# Nanobody variants against a LysR substrate-binding domain

A surface made largely of loops, prolines and small residues poses an awkward chemical problem: it offers few large side chains to grip, and much of its polar character comes from the backbone. This site, on a LysR substrate-binding domain-containing protein from Gammaproteobacteria, was of that kind, with some aromatic and charged residues mixed in. The binder was a nanobody (VHH). All structures and outcomes described here are a structural model's predictions, plausible but unverified by measurement.

Target sequence: MQPSEHRHVSRPCHCSTANCCFHRHHADCTGTLLAKQRMEEPETPVRLIETTEKDQHQGLKDGRYCLGLFLSMNEPPLARKAFSLWQDELALALPSRSPLLAFAEVPLGEAVPYPLIMWQRGYCSPLGQQIESLLSSAASKLNAVDRVSSFELMAVLVASGYGIRLATKSRISCSRNLDLVMRPLANGSHQVTTYLALPHSPMPATVKRLIQRAQAVANNDSL

Starting nanobody: QVQLVESGGALVQPGGSLRLSCAASGFTVSKSTMRWYRQAPGKEREWVAGIISDSGVESYEDSVKGRFTISRDDARNTVYLQMNSLKPEDTAVYYCAKLIVRGAIMAREYWGQGTQVTVSS

Computed backbone of the complex, before any changes:
Amino acid sequence: MQPSEHRHVSRPCHCSTANCCFHRHHADCTGTLLAKQRMEEPETPVRLIETTEKDQHQGLKDGRYCLGLFLSMNEPPLARKAFSLWQDELALALPSRSPLLAFAEVPLGEAVPYPLIMWQRGYCSPLGQQIESLLSSAASKLNAVDRVSSFELMAVLVASGYGIRLATKSRISCSRNLDLVMRPLANGSHQVTTYLALPHSPMPATVKRLIQRAQAVANNDSL
Amino acid sequence: QVQLVESGGALVQPGGSLRLSCAASGFTVSKSTMRWYRQAPGKEREWVAGIISDSGVESYEDSVKGRFTISRDDARNTVYLQMNSLKPEDTAVYYCAKLIVRGAIMAREYWGQGTQVTVSS
Repeated sequence: MQPSEHRHVSRPCHCSTANCCFHRHHADCTGTLLAKQRMEEPETPVRLIETTEKDQHQGLKDGRYCLGLFLSMNEPPLARKAFSLWQDELALALPSRSPLLAFAEVPLGEAVPYPLIMWQRGYCSPLGQQIESLLSSAASKLNAVDRVSSFELMAVLVASGYGIRLATKSRISCSRNLDLVMRPLANGSHQVTTYLALPHSPMPATVKRLIQRAQAVANNDSL
Repeated sequence: QVQLVESGGALVQPGGSLRLSCAASGFTVSKSTMRWYRQAPGKEREWVAGIISDSGVESYEDSVKGRFTISRDDARNTVYLQMNSLKPEDTAVYYCAKLIVRGAIMAREYWGQGTQVTVSS
């Protein structure tokens, strides 16, 4: 229940992200987009809302969200109206004393014997499920020692030496103030794409301009 | 009692092939992550290849990819390293190792005595 009825006169653009440990550092293209939006159109408020893939899909359909962001290793189904923005890759988040630091690039098979910190089930779809499937293809049993719903909690656990984790390279690199070390995977990259999911209803001009800014950030990242 | 015994090392000409064997006792090879290392004179021991428990997923150091193949024979409890297109820089003592992971920052390896591979013309 809201304390003031005036909040209903001008609603902010609610952007959902189904896989959100969002950082404001320069290596995070989402942060670059939001900074560009704030500089160029500060009069349009944007709320960034972390949610599940299921809720994002429903909220884009019923108008609760104006745009969605999600991470995936695979192209989404056509029914999920989305287009690619920018590319990343899977990498390992390791504690600074990890024996895996002996590799410049870590073969996935060498990582799977280690204690793994996974996404909490029902969170971080579809990427979280795709990571679990990838790991399961490399090992008959996974040593999943914890499941967490946020990158911040994961970073604390990894930095403290409780386990290792697959995450996007850019996300891990933005956290280097923690005792967290990034290592790329060997034997080919596992690309992760940030997708911009579109609403099912007609878009106001403010949303169209936000999409144009997202595309501009994506084109500069490709340079 | 964990034991690893490497064999098959020999003197060979460049371009030749060798197969190294690592006979294991005191544990089941298919239930462990197994590695090959090598150490050239005056150099640090370096990882060459690995094969993980159960699934058998293989991994290789860049300089040996396409030339070396790690494999295992579960019935004989033995790990192999097939080395093809050998080069003088492959000259080293080759060690088989069993990896034991105790946590995110702790792993221990059991080693064999090694087998000498010499590649010279």

Residues are numbered sequentially along each chain, not by an antibody scheme. Each candidate was made from the best design so far, initially the starting nanobody, and compared with it. All mutations were in the binder.

1. I105F put an aromatic ring in place of a CDR3 isoleucine that rested on target P95 and R97. Introducing it brought a steep decline in predicted binding. The candidate could not be placed reliably on the target, so its contacts were unknown. The larger, flat ring probably did not fit a space that suited a branched aliphatic side chain.

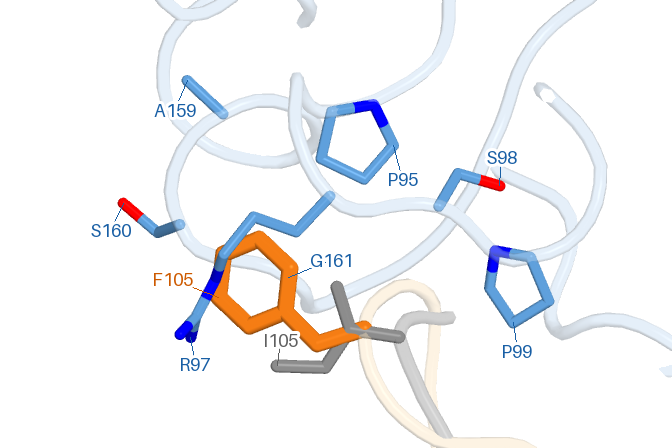
I105F near target P95, R97 and P99, with the old side chain gray, the new one orange and target residues blue. Dashes in these pictures mark polar contacts in a single prediction; the discussion ignores those that don't recur across predictions.

2. D54H/V101L changed a CDR2 aspartate that grazed target S140 and a CDR3 valine that lay against target P113 and Y114. The computed binding verdict was much worse, and no dependable complex emerged. Leucine may have reached too far toward the two rings, or the lost negative charge may have mattered; the pair did not separate these effects.

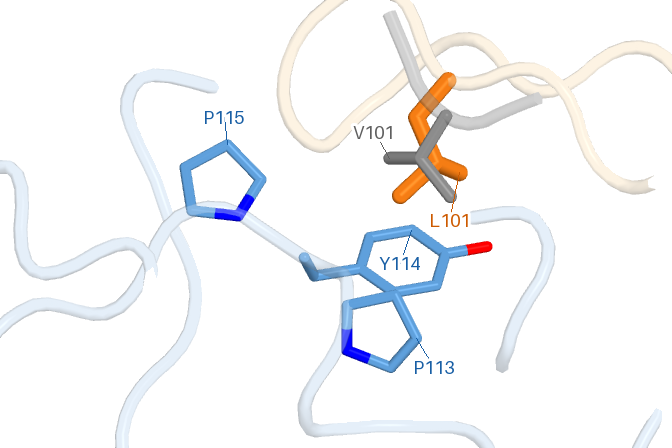
V101L beside target P113, Y114 and P115.

3. G50W placed the largest side chain at a CDR2 glycine that only just reached target E110. With this mutation, the binder was predicted to end up binding far worse. No trustworthy bound arrangement was found. Tryptophan plausibly crowded the area where binder R35 and W47 met that glutamate.

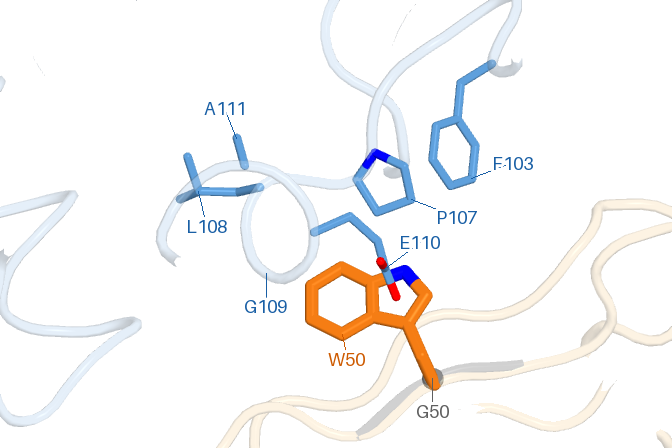
G50W laid onto the earlier design's pose, near target F103, P107 and E110.

4. V57I/G103E enlarged a CDR2 valine seated on target A138 and added an acid at a CDR3 glycine that skimmed target Y114 and P115. Together they produced a large drop in modelled binding and left the binding mode uncertain. Either extra bulk against the alanine or a charged, less flexible CDR3 could have been responsible.

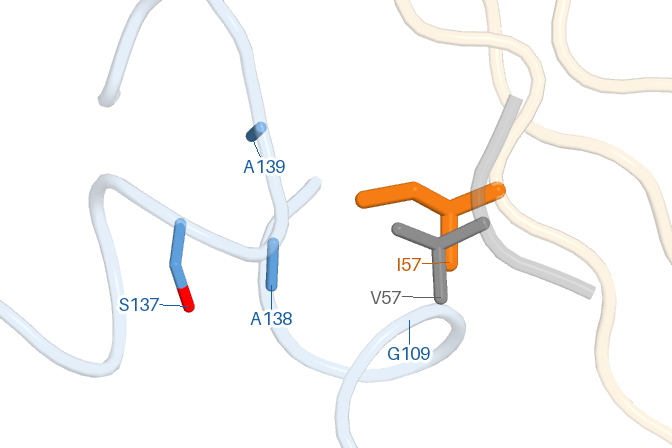
V57I beside target G109, S137, A138 and A139.

5. T33I/D54K altered two residues with marginal contacts, the CDR1 threonine near target P113 and the CDR2 aspartate near target S140. The verdict on predicted binding was a severe loss, with no credible complex to inspect. Reversing the charge near target K141 may have caused repulsion, although the bulkier isoleucine could also have been at fault.

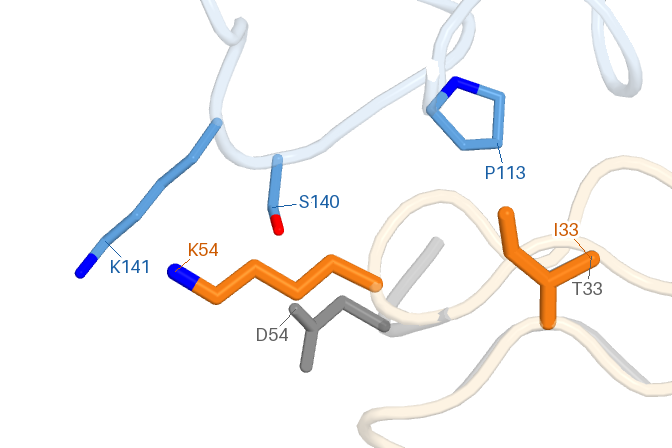
T33I/D54K laid onto the earlier design's pose, with target P113, S140 and K141.

6. S55A removed the hydroxyl from a CDR2 serine that hydrogen-bonded to the backbone of target A138 and leaned on target A139. The binder ended up with far weaker expected binding and no well-defined position on the target. Alanine added no bulk, so the likeliest cause was the loss of the hydrogen bond.

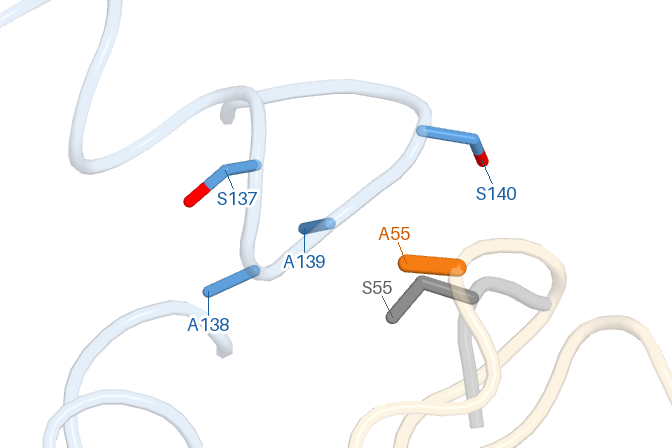
S55A beside target S137, A138, A139 and S140.

7. G50V gave a modest, branched side chain to the binder glycine at the edge of target E110. Introducing valine caused a sharp fall in computed binding, and the docking was unresolved. Taken with G50W, this suggested that the position had very little spare room, or that it relied on the backbone freedom of glycine.

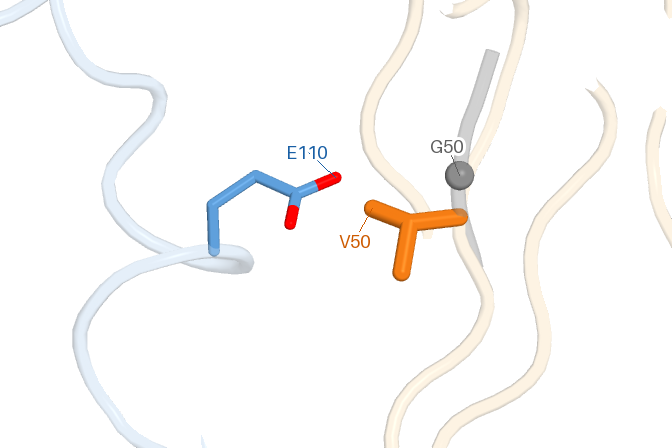
G50V beside target E110.

8. T33S/R35N trimmed the CDR1 threonine that brushed target P113 and replaced the arginine that formed a salt bridge with target E110. The modelled verdict was far poorer binding, without a reliable structure. Short, neutral asparagine could not supply a salt bridge, which made R35N the stronger suspect, but neither mutation was tested alone.

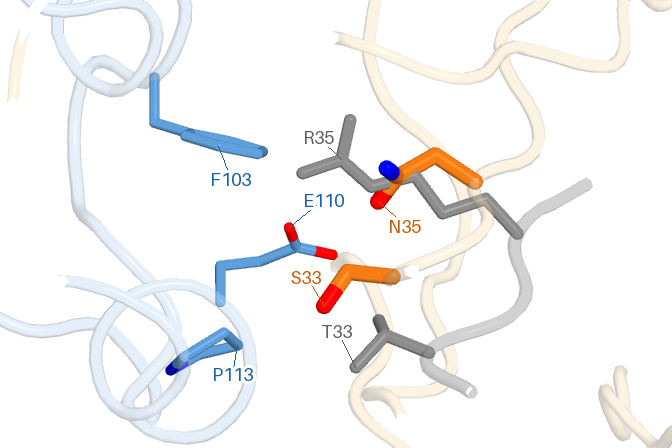
T33S/R35N near target F103, E110 and P113.

9. S55R/I100V replaced the serine that bonded to the backbone of target A138 and touched A139, and shortened a CDR3 isoleucine with no persistent target contact. As for this pair, the binder was predicted to bind better, and the candidate became the best design so far. Binder R55 hydrogen-bonded to the backbone of target S136 and lay along A138, A139 and S140, while binder V100 still had no regular partner on the target. Arginine may have kept the backbone anchoring that alanine could not provide, though an indirect benefit from I100V was also possible.

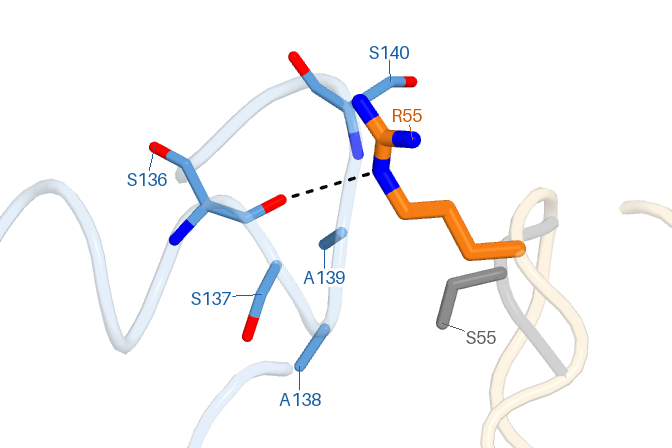
S55R beside the target stretch from S136 to S140.

10. R55V/A104N exchanged that arginine, with its bond to target S136, for valine, and put an amide at a CDR3 alanine that nestled against target G161 and G163. These mutations brought a major decline in predicted binding, and no new contacts could be assigned. Valine had no side-chain hydrogen-bond donor, and asparagine may have been too large for so close an approach to the glycines. Either could have explained the result.

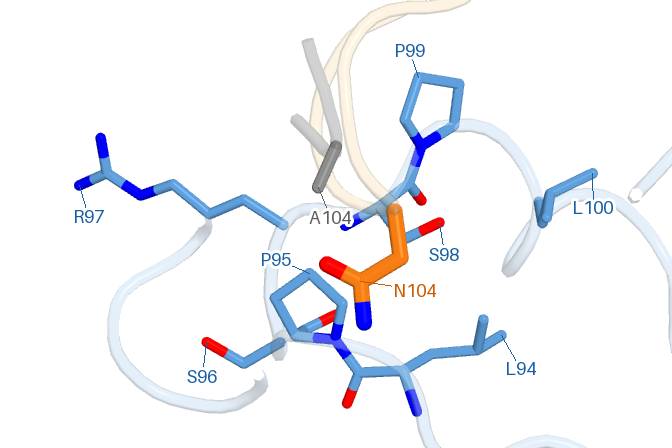
A104N laid onto the earlier design's pose, near target P95, R97 and P99.

11. D54P replaced the CDR2 aspartate, which in the best design so far hydrogen-bonded to target S140. The computed verdict was much weaker binding, with the binder's placement in doubt. Proline removed the charge and the bonding group, and it also restricted the backbone, which may have bent the loop carrying binder R55 out of position.

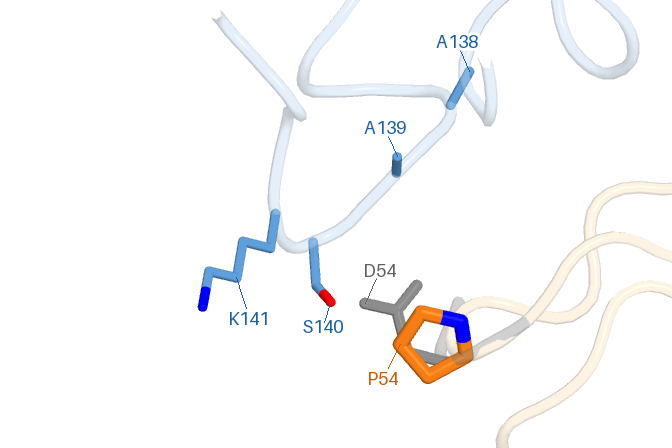
D54P near target A138, A139, S140 and K141.

12. G50K/S59Y enlarged two CDR2 residues: the glycine that lightly touched target E110, and a serine that sat on target P107 and hydrogen-bonded to E110. The binder came out far worse in modelled binding and adopted no convincing orientation. A possible charge pair between lysine and the glutamate was apparently not enough. Crowding would fit the other substitutions at binder position 50, although the tyrosine may have contributed.

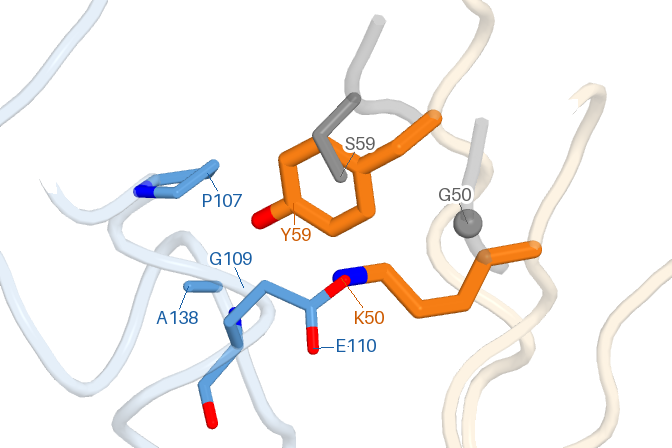
G50K/S59Y near target P107, G109, E110 and A138.

13. R55F/A107Q replaced the arginine bonded to the backbone of target S136 and a CDR3 alanine resting on target P99. Introducing both led to a heavy loss of expected binding, with no interface clear enough to read. Like alanine and valine at binder position 55, phenylalanine lacked a side-chain donor. Glutamine might separately have been too long and polar for the proline contact.

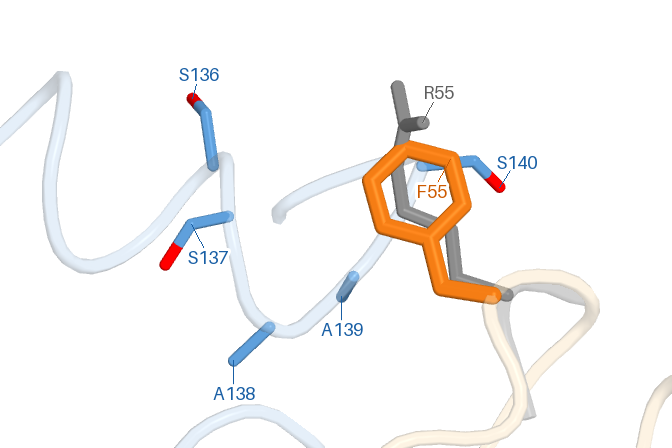
R55F beside target S136, A138, A139 and S140.

14. I52V took one carbon from a CDR2 isoleucine that pressed against target G109. The predicted binding verdict was an improvement, and the mutation was carried forward with S55R/I100V. Binder V52 kept the contact with target G109 and added V112, while binder R55 gained contact with target S137. A smaller residue touching more of the target suggested that CDR2 had settled closer to the surface.

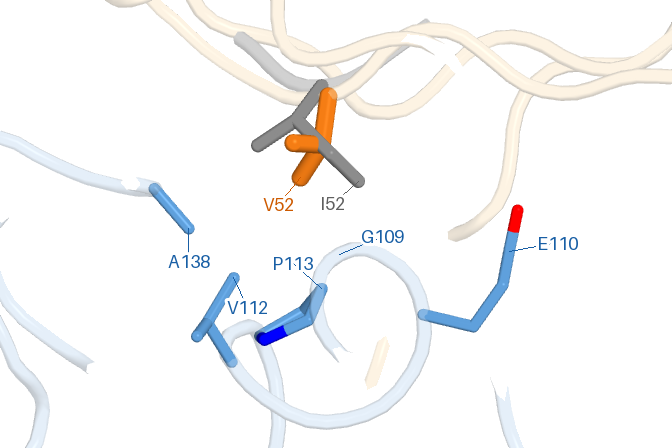
I52V near target G109, E110, V112 and P113.

15. R55S/R108Y restored serine where arginine had bonded to target S136 and covered S137 through S140, and put tyrosine at a CDR3 arginine with no lasting target contact. With these, the binder ended up with better computed binding, making this the best design so far. Binder S55 hydrogen-bonded to the backbone of target A138, touched A139 and made a backbone hydrogen bond to S140. Binder L99 gained contact with target P113 and binder A107 with target Y114, while binder D54 lost its bond to target S140. The new tyrosine made no consistent contact itself. It may have helped reposition CDR3, but the credit could not be divided between the mutations.

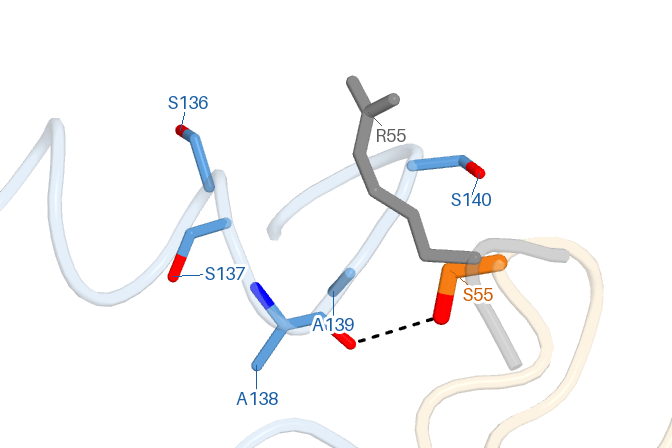
R55S beside the target stretch from S136 to S140.

16. R35K/S59I changed the arginine salt-bridged to target E110 and the serine lying on target P107. Introducing the pair gave a drastic decline in predicted binding, and the complex was too uncertain to interpret. Lysine kept the charge but may have lacked the reach and bonding geometry of arginine. Alternatively, isoleucine may have crowded the proline.

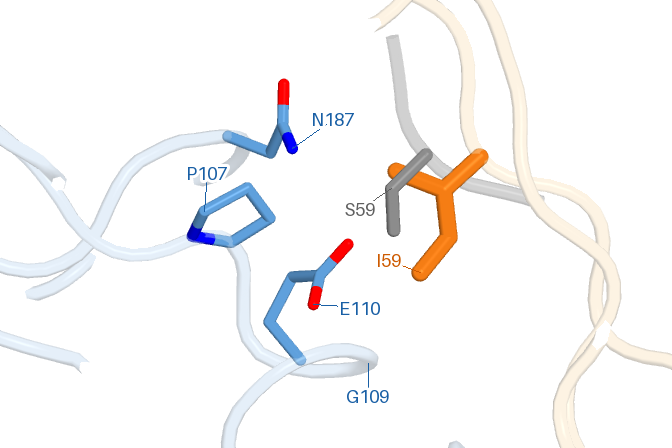
S59I near target P107, G109, E110 and N187.

17. L99M substituted a flexible, unbranched side chain for the CDR3 leucine that contacted target P113. The modelled verdict was worse binding, and leucine was retained. Binder M99 still reached target P113, but binder T33 lost its contact with that proline. Methionine therefore seemed to preserve its own contact while disturbing the fit of a neighbor.

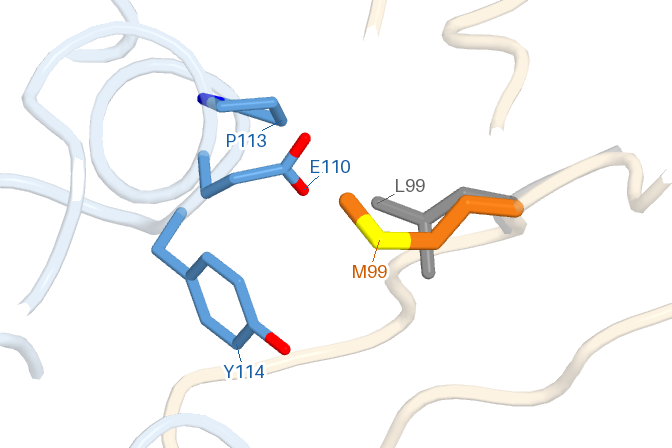
L99M near target E110, P113 and Y114.

The best design overall was candidate 15, which differed from the start by I52V/I100V/R108Y, position 55 having returned to serine. It was predicted to bind far better than the starting nanobody, with a well-defined modelled interface.

Final sequence: QVQLVESGGALVQPGGSLRLSCAASGFTVSKSTMRWYRQAPGKEREWVAGIVSDSGVESYEDSVKGRFTISRDDARNTVYLQMNSLKPEDTAVYYCAKLVVRGAIMAYEYWGQGTQVTVSS

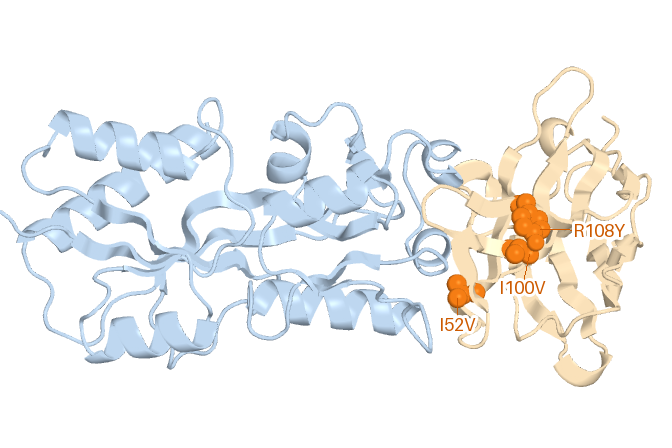
The whole final complex, with the target pale blue, the binder pale orange and the side chains that differ from the start as orange spheres.

For this target, the predictions favored close-fitting, mostly compact side chains around two polar anchors. One anchor was target E110, held by a salt bridge from binder R35 and a hydrogen bond from framework W47, which also covered target F103 and P107. The other was the target backbone from S136 to S140. There the favored designs carried a hydrogen-bond donor, serine or arginine, at binder position 55.

The remaining contacts were largely nonpolar. Valine was preferred to isoleucine at binder position 52, against target G109 and V112. Binder T33, L99 and V101 gathered around target P113, with leucine preferred to methionine. Binder I105 suited target P95 and R97 better than phenylalanine did. Small residues filled the other close approaches: binder V57 on target A138, binder S59 on target P107, binder A104 on target G161 and G163, and binder A107 on target P99 and Y114. Binder V100 and Y108 accompanied predicted gains, but neither was tested alone and no direct contact explained them.

The predictions argued against replacing binder G50 with larger residues, and against proline at position 54, a nonpolar side chain at 55 or an aromatic ring at 105. Replacing binder R35 or enlarging the small contact residues also fared badly in the model, though that evidence came from paired mutations and was less certain for any single position.